Designing a helical minibinder for the NYN domain of KHNYN

This site on the RNase NYN domain of human KHNYN posed a problem of mixed chemistry. Aromatic and aliphatic side chains, which favor burial, lay beside charged groups and exposed backbone, which give up water readily only for a polar partner.

Target sequence: LRHIVIDGSNVAMVHGLQHYFSSRGIAIAVQYFWDRGHRDITVFVPQWRFSKDAKVRESHFLQKLYSLSLLSLTPSRVMDGKRISSYDDRFMVKLAEETDGIIVSNDQFRDLAEESEKWMAIIRERLLPFTFVGNLFMVPDDPLGRNGPTLDE

Starting minibinder, 66 residues: QSEEEAKYEDLKEAAEAQLEIVKEAAASGGPAQVRAARRLLPVYRDFPDVLREFEEFLRERERALQ

Backbone model:
């Protein structure tokens, strides 16, 4: 089974309807892959989401995922009061490249795809988009003529 | 010197900051945390000195947990 690299912020915000960071959303996504036999799962979450007042809903899910060694916390640079977050995307793509993994995210990673032909191929072929219907995590159906990654690969 | 060198230094700084977070988690964790940290080694391939430091840290943690 392939390594599963989860874009924690993207998953959390999609479950939170773009209004809040939902730790429950991340837990649901992890459970989905776990139930299908995946054990090599890495969730990237910015470290500041563990700080007080990080506006994280149901943070006990994040704490549990951390205790299970499923989270990789990422640094944030603060420059002039602004966060610089583009390097998180780079860490995820680099890990997927080196492990032949799948990236779970609805982000298109356009800047990284333009930077490297290898990364463009990874993003085109190993990026797994998803949807939520309430607490149900779903991978959208793929047309028969499309050869995207599958969970059984 | 230029913009390309500045970008490399920015990426290296981010990699060093990431490594410190990973080391902190693995220093306080058991074998599962150390295995999780080891899976991240490939992230540092473009920064040989950072990678060497990480490998040495992991080897020492693995030894301590035997």
């Amino acid at each position: 089974l392939r390594h599963i690299v989860i874009d924690g912020s993207n998953v959390a915000m999609v479950h939170g309807l773009q209004h809040y960071f939902s730790s429950r959303g991340i837990a649901i996504a992890v459970q989905y892959f776990w139930d299908r036999g995946h054990r090599d799962i890495t969730v990237f979450v910015p470290q500041w989401r563990f700080s007080k007042d990080a506006k994280v809903r149901e943070s006990h899910f994040l704490q549990k995922l951390y205790s299970l060694s499923l989270l990789s916390l990422t640094p944030s640079r603060v420059m002039d009061g602004k966060r610089i977050s583009s390097y998180d995307d780079r860490f995820m793509v680099k890990l997927a490249e080196e492990t032949d993994g799948i990236i779970v995210s609805n982000d298109q990673f356009r800047d990284l795809a333009e930077e490297s032909e290898k990364w463009m191929a990874i993003i085109r072929e190993r990026l797994l988009p998803f949807t939520f219907v309430g607490n149900l995590f779903m991978v959208p159906d793929d047309p028969l003529g499309r050869n995207g990654p599958t969970l059984d690969e | 010197q230029s913009e390309e060198e500045a970008k490399y230094e920015d990426l290296k700084e981010a990699a060093e900051a990431q490594l410190e977070i990973v080391k902190e988690a693995a220093a306080s964790g058991g074998p599962a945390q150390v295995r999780a940290a080891r899976r991240l080694l490939p992230v540092y391939r473009d920064f040989p000195d950072v990678l060497r430091e990480f490998e040495e840290f992991l080897r020492e943690r693995e030894r301590a947990l035997q």

All structures and binding effects described here were computed, not measured in a laboratory.

On the binder's first helix, Leu11 and Ala14 lay against target Tyr87, while Gln18 and Ile21 covered the target's stretch from Ser72 to Pro75. On its second helix, Val43 met target Phe91 and Leu95. Each new design was built on the best so far, the working design, and compared with it.

A change was made to the binder: proline in place of Ala32, in the second helix. Predicted binding stayed about the same. Either residue only grazed target Ser69. Elsewhere, binder Glu13 gained a salt bridge to target Arg77 while binder Gln18 lost its hydrogen bonds, changes that may have offset each other.

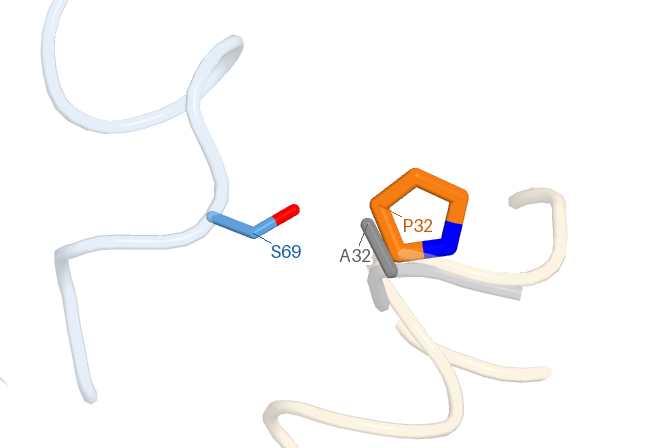
Proline (orange) in place of Ala32 (gray), beside target Ser69 (blue). Here and below, any dashes link polar atoms that lie close in one sampled model; the discussion ignores those that don't recur across predictions.

Swapped into the working design, arginine in place of Tyr8 and glutamate in place of Asp10 hardly altered predicted binding. Position 8 had no lasting partner before or after. At position 10, the longer acid traded a salt bridge with target Arg77 for packing against target Tyr87.

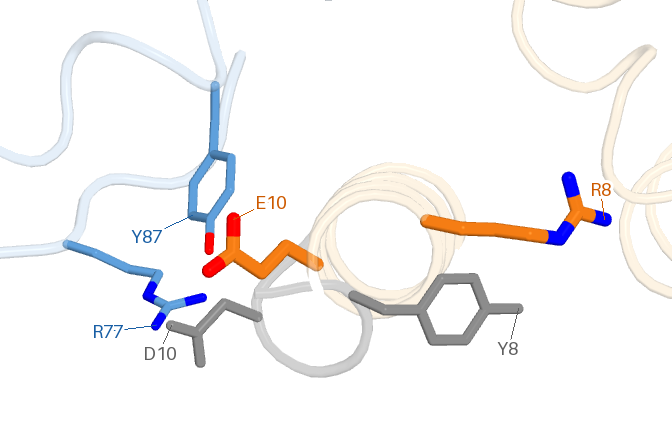
Glutamate in place of Asp10 and arginine in place of Tyr8, with target Arg77 and Tyr87.

With phenylalanine in place of Val43, the predicted interface was far worse than that of the working design. Valine had nestled against target Phe91 and Leu95, and now the binder could not be placed reliably. The ring was probably too large for that space.

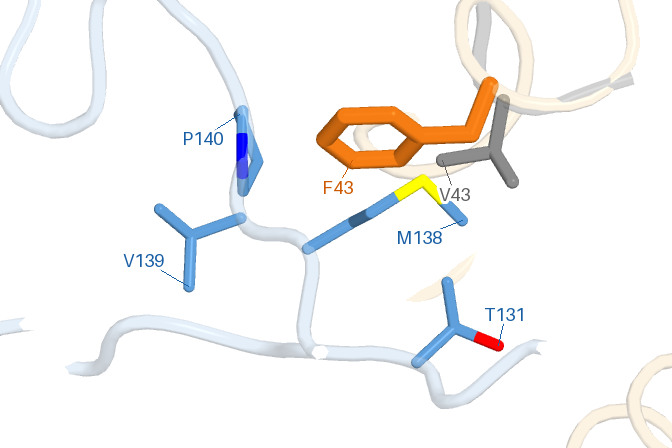
Phenylalanine in place of Val43, with the old binder overlaid on the new pose and target Thr131, Met138, Val139 and Pro140 drawn.

Carrying tyrosine in place of Pro42, the binder was expected to attach less firmly. Proline had rested on target Glu98, whereas tyrosine gave no trustworthy arrangement. Proline's compact ring restrains the backbone and may have shaped this end of the second helix.

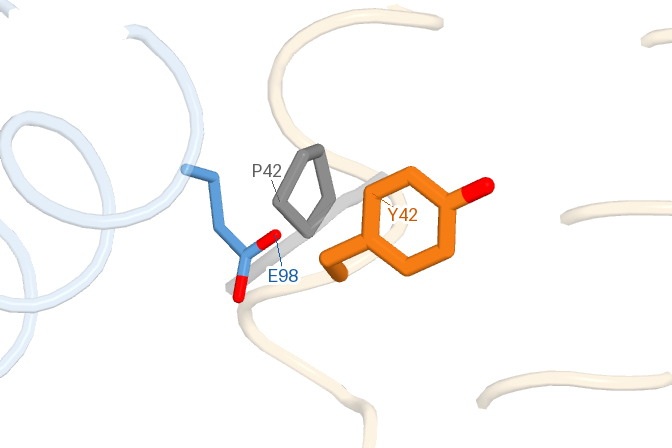
Tyrosine in place of Pro42, with target Glu98.

Two replacements were made together: tyrosine in place of Arg39 and tryptophan in place of Asp46. The predicted outcome was a steep decline. Arg39 had skimmed target residues including Asp40 and Ser69, and Asp46, in a loop, had brushed target Lys94. The binding mode became uncertain, perhaps because bulky rings suited these polar surroundings poorly, but neither replacement could be blamed alone.

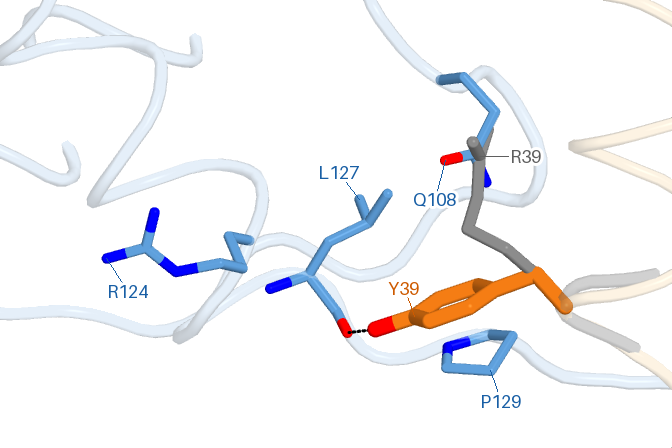
Tyrosine in place of Arg39, with the old binder overlaid on the new pose and target Gln108, Arg124, Leu127 and Pro129 drawn.

Introduced into the first helix, glutamate in place of Ala6 and valine in place of Ala25 impaired predicted binding. Ala6 had made no steady contact, and Ala25 had just reached target Tyr66. Branched valine might have crowded that ring or weakened the helix, though the paired replacements and an unreliable model left the cause open.

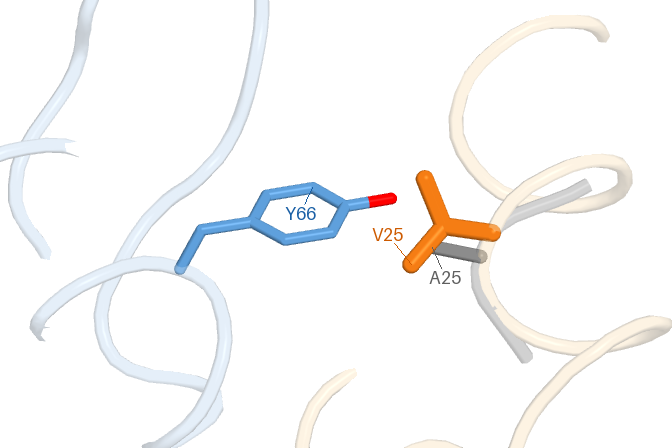
Valine in place of Ala25, with target Tyr66.

The modelled interface with asparagine in place of Pro42 was worse than that of the working design. Asparagine still lay against target Glu98, but binder Gln18 lost its hydrogen bond to the backbone of target Leu73 and its packing on target Thr74. This suggested that proline helped seat the binder as a whole.

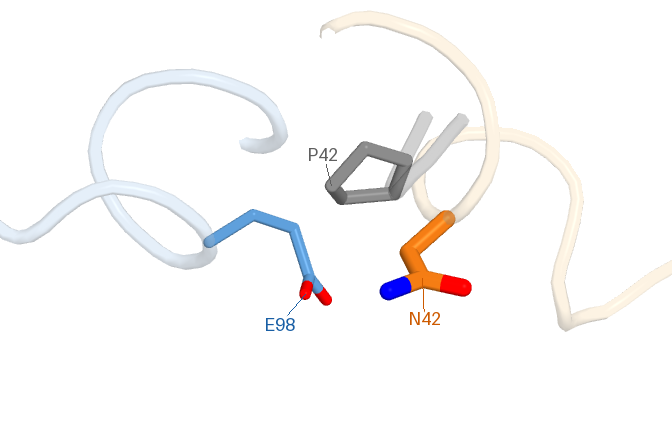
Asparagine in place of Pro42, with target Glu98.

Carrying phenylalanine in place of Lys7 and arginine in place of Glu24, the binder was predicted to attach about as firmly. Lysine had held a positive charge near target Arg90, whereas phenylalanine packed against it, and Arg24 grazed target Gln47. Binder Leu11 lost its own contact with Arg90, possibly cancelling the relief from repulsion. The starting sequence remained the working design.

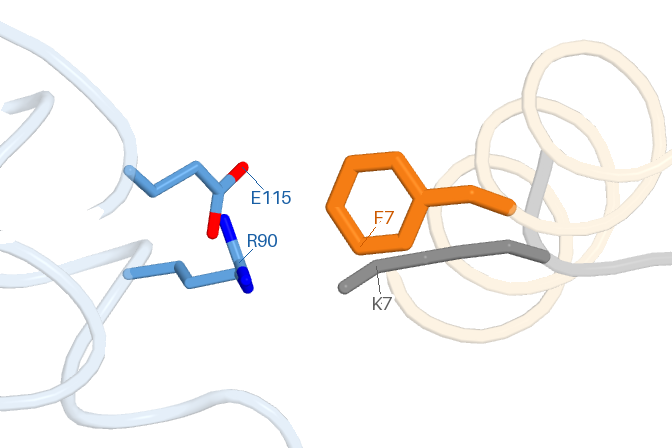
Phenylalanine in place of Lys7, with target Arg90 and Glu115.

The binder's loop received tyrosine in place of both Arg45 and Asp46. The computed outcome for binding was a decline. Arg45 had formed a salt bridge with target Glu98, despite the like charge of nearby target Lys94, which Asp46 touched lightly. No dependable pose emerged, plausibly because neutral rings could not pair with those charges.

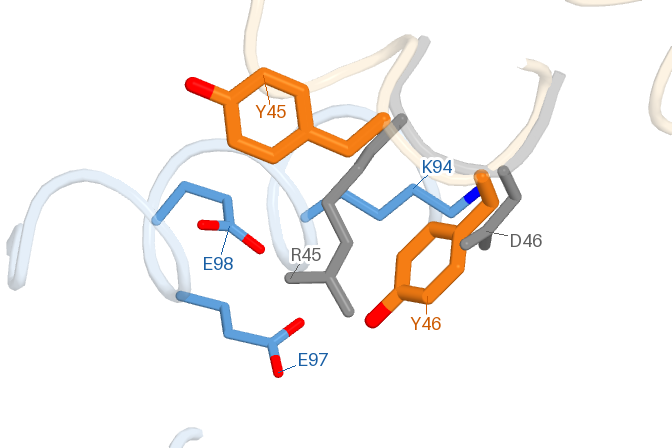
Tyrosines in place of Arg45 and Asp46, with target Lys94, Glu97 and Glu98.

Swapped in together, glycine in place of Ala14 and proline in place of Ala32 slightly boosted predicted binding, and both entered the working design. Ala14 had packed on target Tyr87, while glycine only skirted target Pro75, Tyr87 and Phe91. Proline alone had been neutral, which pointed to glycine or the combination. Packing was lost rather than added, so the contacts did not explain the gain.

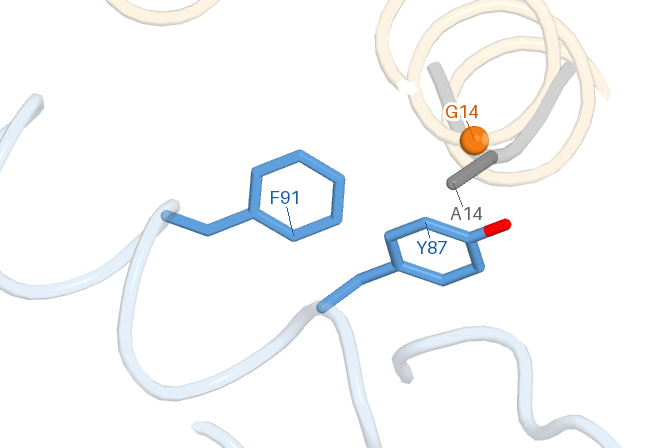
Glycine in place of Ala14, with target Tyr87 and Phe91.

With threonine in place of Leu40, the predicted interface roughly equalled that of the working design, and leucine stayed. Leucine had leaned on target Ser72 from the second helix, a residue the shorter threonine scarcely reached. New hydrogen bonds from the binder's backbone to target Tyr87 may have balanced this and the loss of binder Asp10's salt bridge.

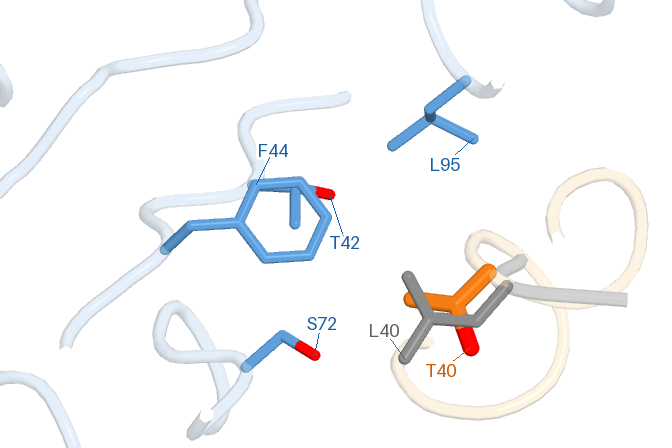
Threonine in place of Leu40, with target Thr42, Phe44, Ser72 and Leu95.

Carrying arginine in place of Glu24, this time as the only replacement, the binder was expected to attach slightly more firmly, and it became the working design. Both residues merely brushed target Gln47, so the contacts offered no explanation. The earlier neutral result alongside Phe7 also suggested a small or context-dependent effect.

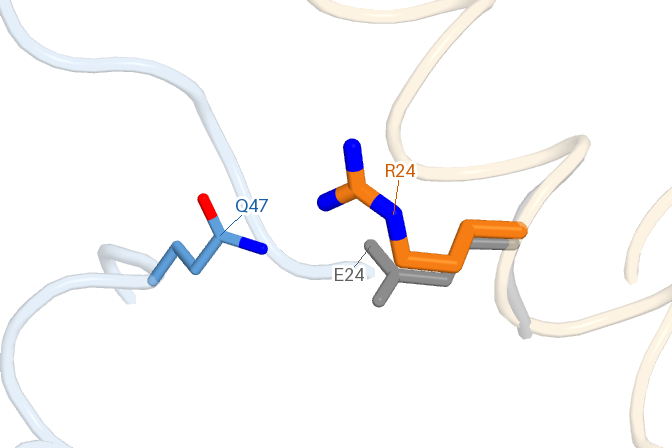
Arginine in place of Glu24, with target Gln47.

A change was repeated on the updated binder: asparagine in place of Pro42. The predicted outcome was a large decline. Proline had still packed on target Glu98, and without it the binder found no convincing position. This again fitted a structural role for the ring.

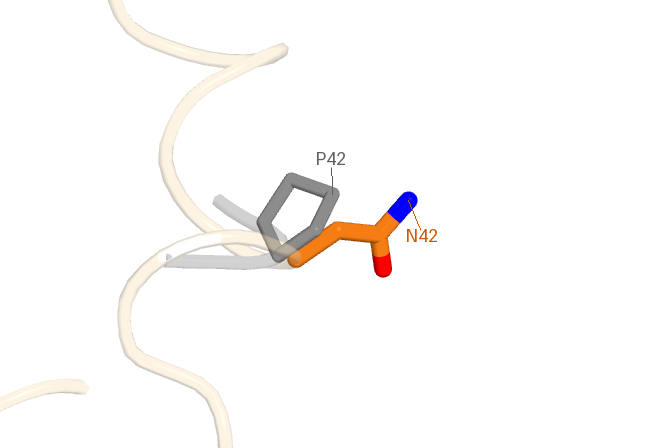
Asparagine in place of Pro42, with the old binder overlaid on the new pose.

Swapped into the working design, phenylalanine in place of Leu11 slightly strengthened predicted binding and was kept. Leucine had packed only on target Arg90, while the ring also reached target Phe91 and Lys94. It probably suited a surface formed by an aromatic residue and the hydrocarbon stems of two basic ones. Nearby, binder Lys7 lost both its close approach to target Arg90 and a salt bridge with target Glu115.

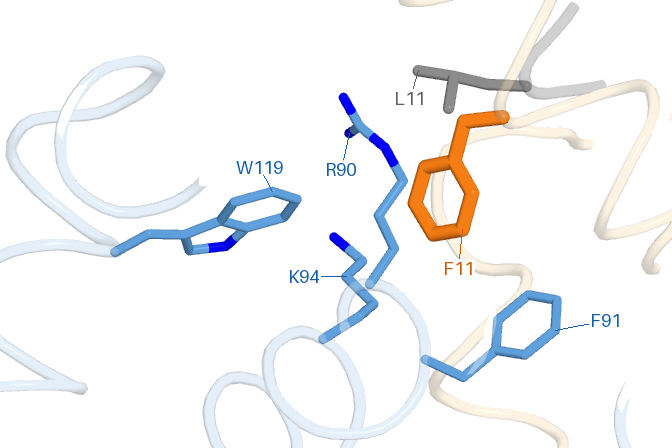
Phenylalanine in place of Leu11, with target Arg90, Phe91, Lys94 and Trp119.

The computed interface with glutamate in place of Asp10 was about as good as that of the working design, which retained aspartate. The salt bridge with target Arg77 gave way to glancing contacts with target Arg77, Ser86 and Tyr87. As in the earlier paired replacement, that bridge seemed dispensable.

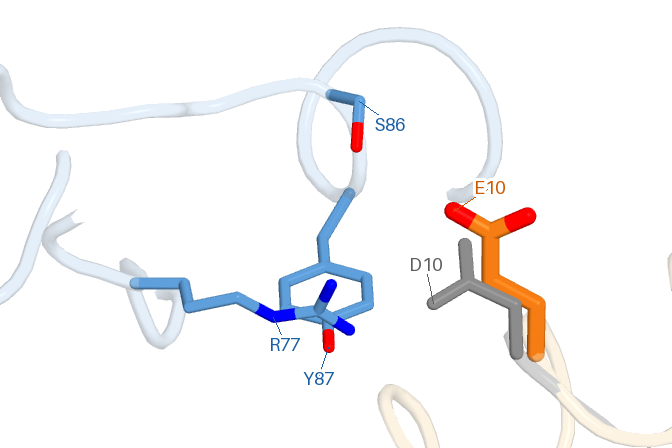
Glutamate in place of Asp10, with target Arg77, Ser86 and Tyr87.

Carrying arginine in place of Lys7 and serine in place of Ala25, the binder was predicted to attach more firmly, and both were carried forward. Lysine had simply rested on target Glu115, and arginine added a salt bridge. Serine's small hydroxyl turned a faint contact with target Tyr66 into a hydrogen bond. Either or both could have supplied the gain.

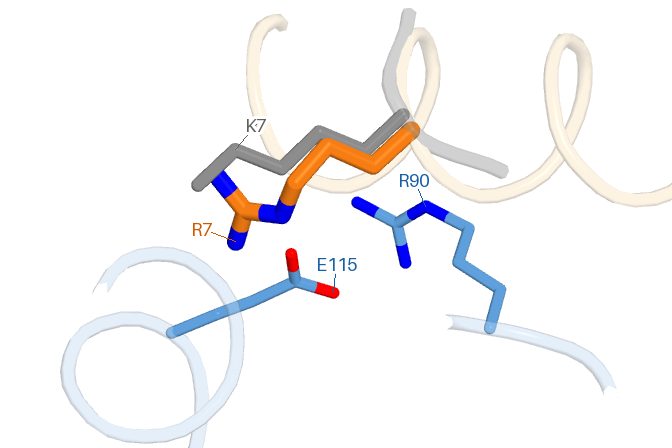
Arginine in place of Lys7, with target Arg90 and Glu115.

A change was made to the second helix: leucine in place of Val43. The predicted outcome for binding was a decline. Leucine kept contact with target Phe91 and Lys94 but lost Leu95, and binder Ser25 lost its hydrogen bond. Like phenylalanine, it seemed too large to sit where valine had.

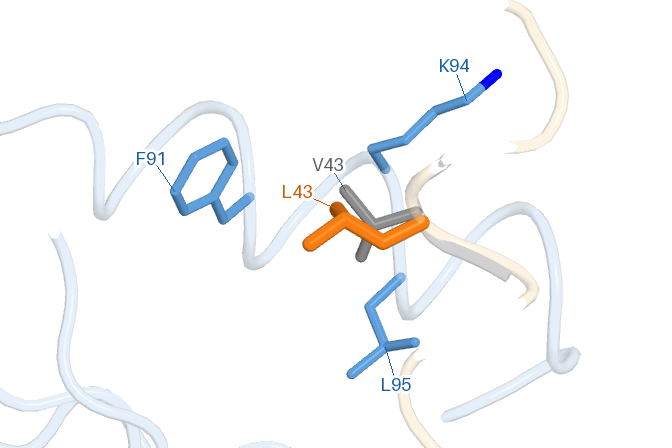
Leucine in place of Val43, with target Phe91, Lys94 and Leu95.

Placed in the working design, threonine in place of Ser28 left predicted binding essentially unchanged and was not kept. Neither residue at this first-helix position engaged the target steadily, so the added methyl group presumably had nothing to meet.

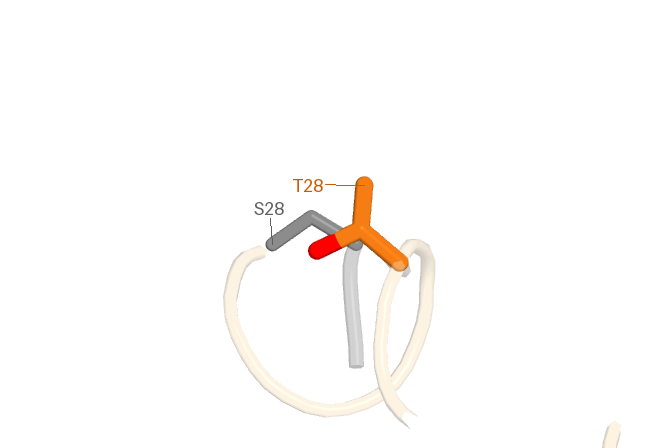
Threonine in place of Ser28.

The best design overall therefore carried Arg7, Phe11, Gly14, Arg24, Ser25 and Pro32. Its predicted binding was far better than that of the start, although the interface was modelled with only moderate confidence.

Final sequence: QSEEEARYEDFKEGAEAQLEIVKRSAASGGPPQVRAARRLLPVYRDFPDVLREFEEFLRERERALQ

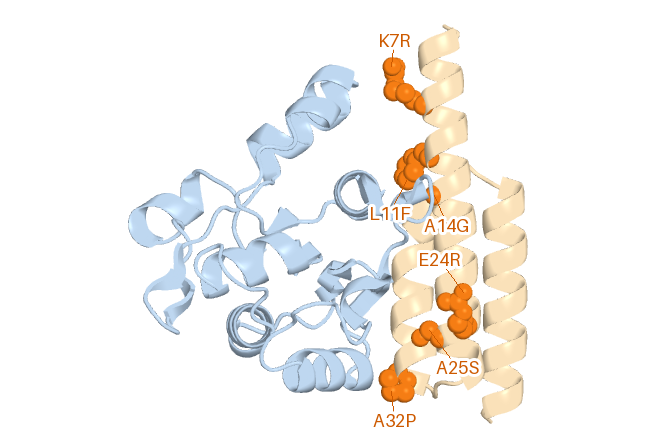
The final complex, with the target pale blue, the binder pale orange and side chains that differ from the start as orange spheres.

The predictions favored a closely fitted hydrophobic center, with an aromatic ring at binder position 11 and a compact valine at 43 around target Phe91 and Lys94, and proline at 42 against target Glu98. Binder Gln18 and Ile21, never varied, supplied a hydrogen bond to the backbone of target Leu73 and packing around target Pro75.

Around that center, the predictions favored matched polar partners: arginine at 7 for target Glu115 together with serine at 25 for target Tyr66, and the binder's Arg45 and Asp46 for target Glu98 and Lys94. Glycine at 14 with proline at 32, and arginine at 24, brought small unexplained gains, while positions 10, 28 and 40 tolerated the replacements tried. The changes to avoid were enlarging binder Val43, removing Pro42, exchanging pairs of charged residues among 39, 45 and 46 for aromatics, and combining glutamate at 6 with valine at 25.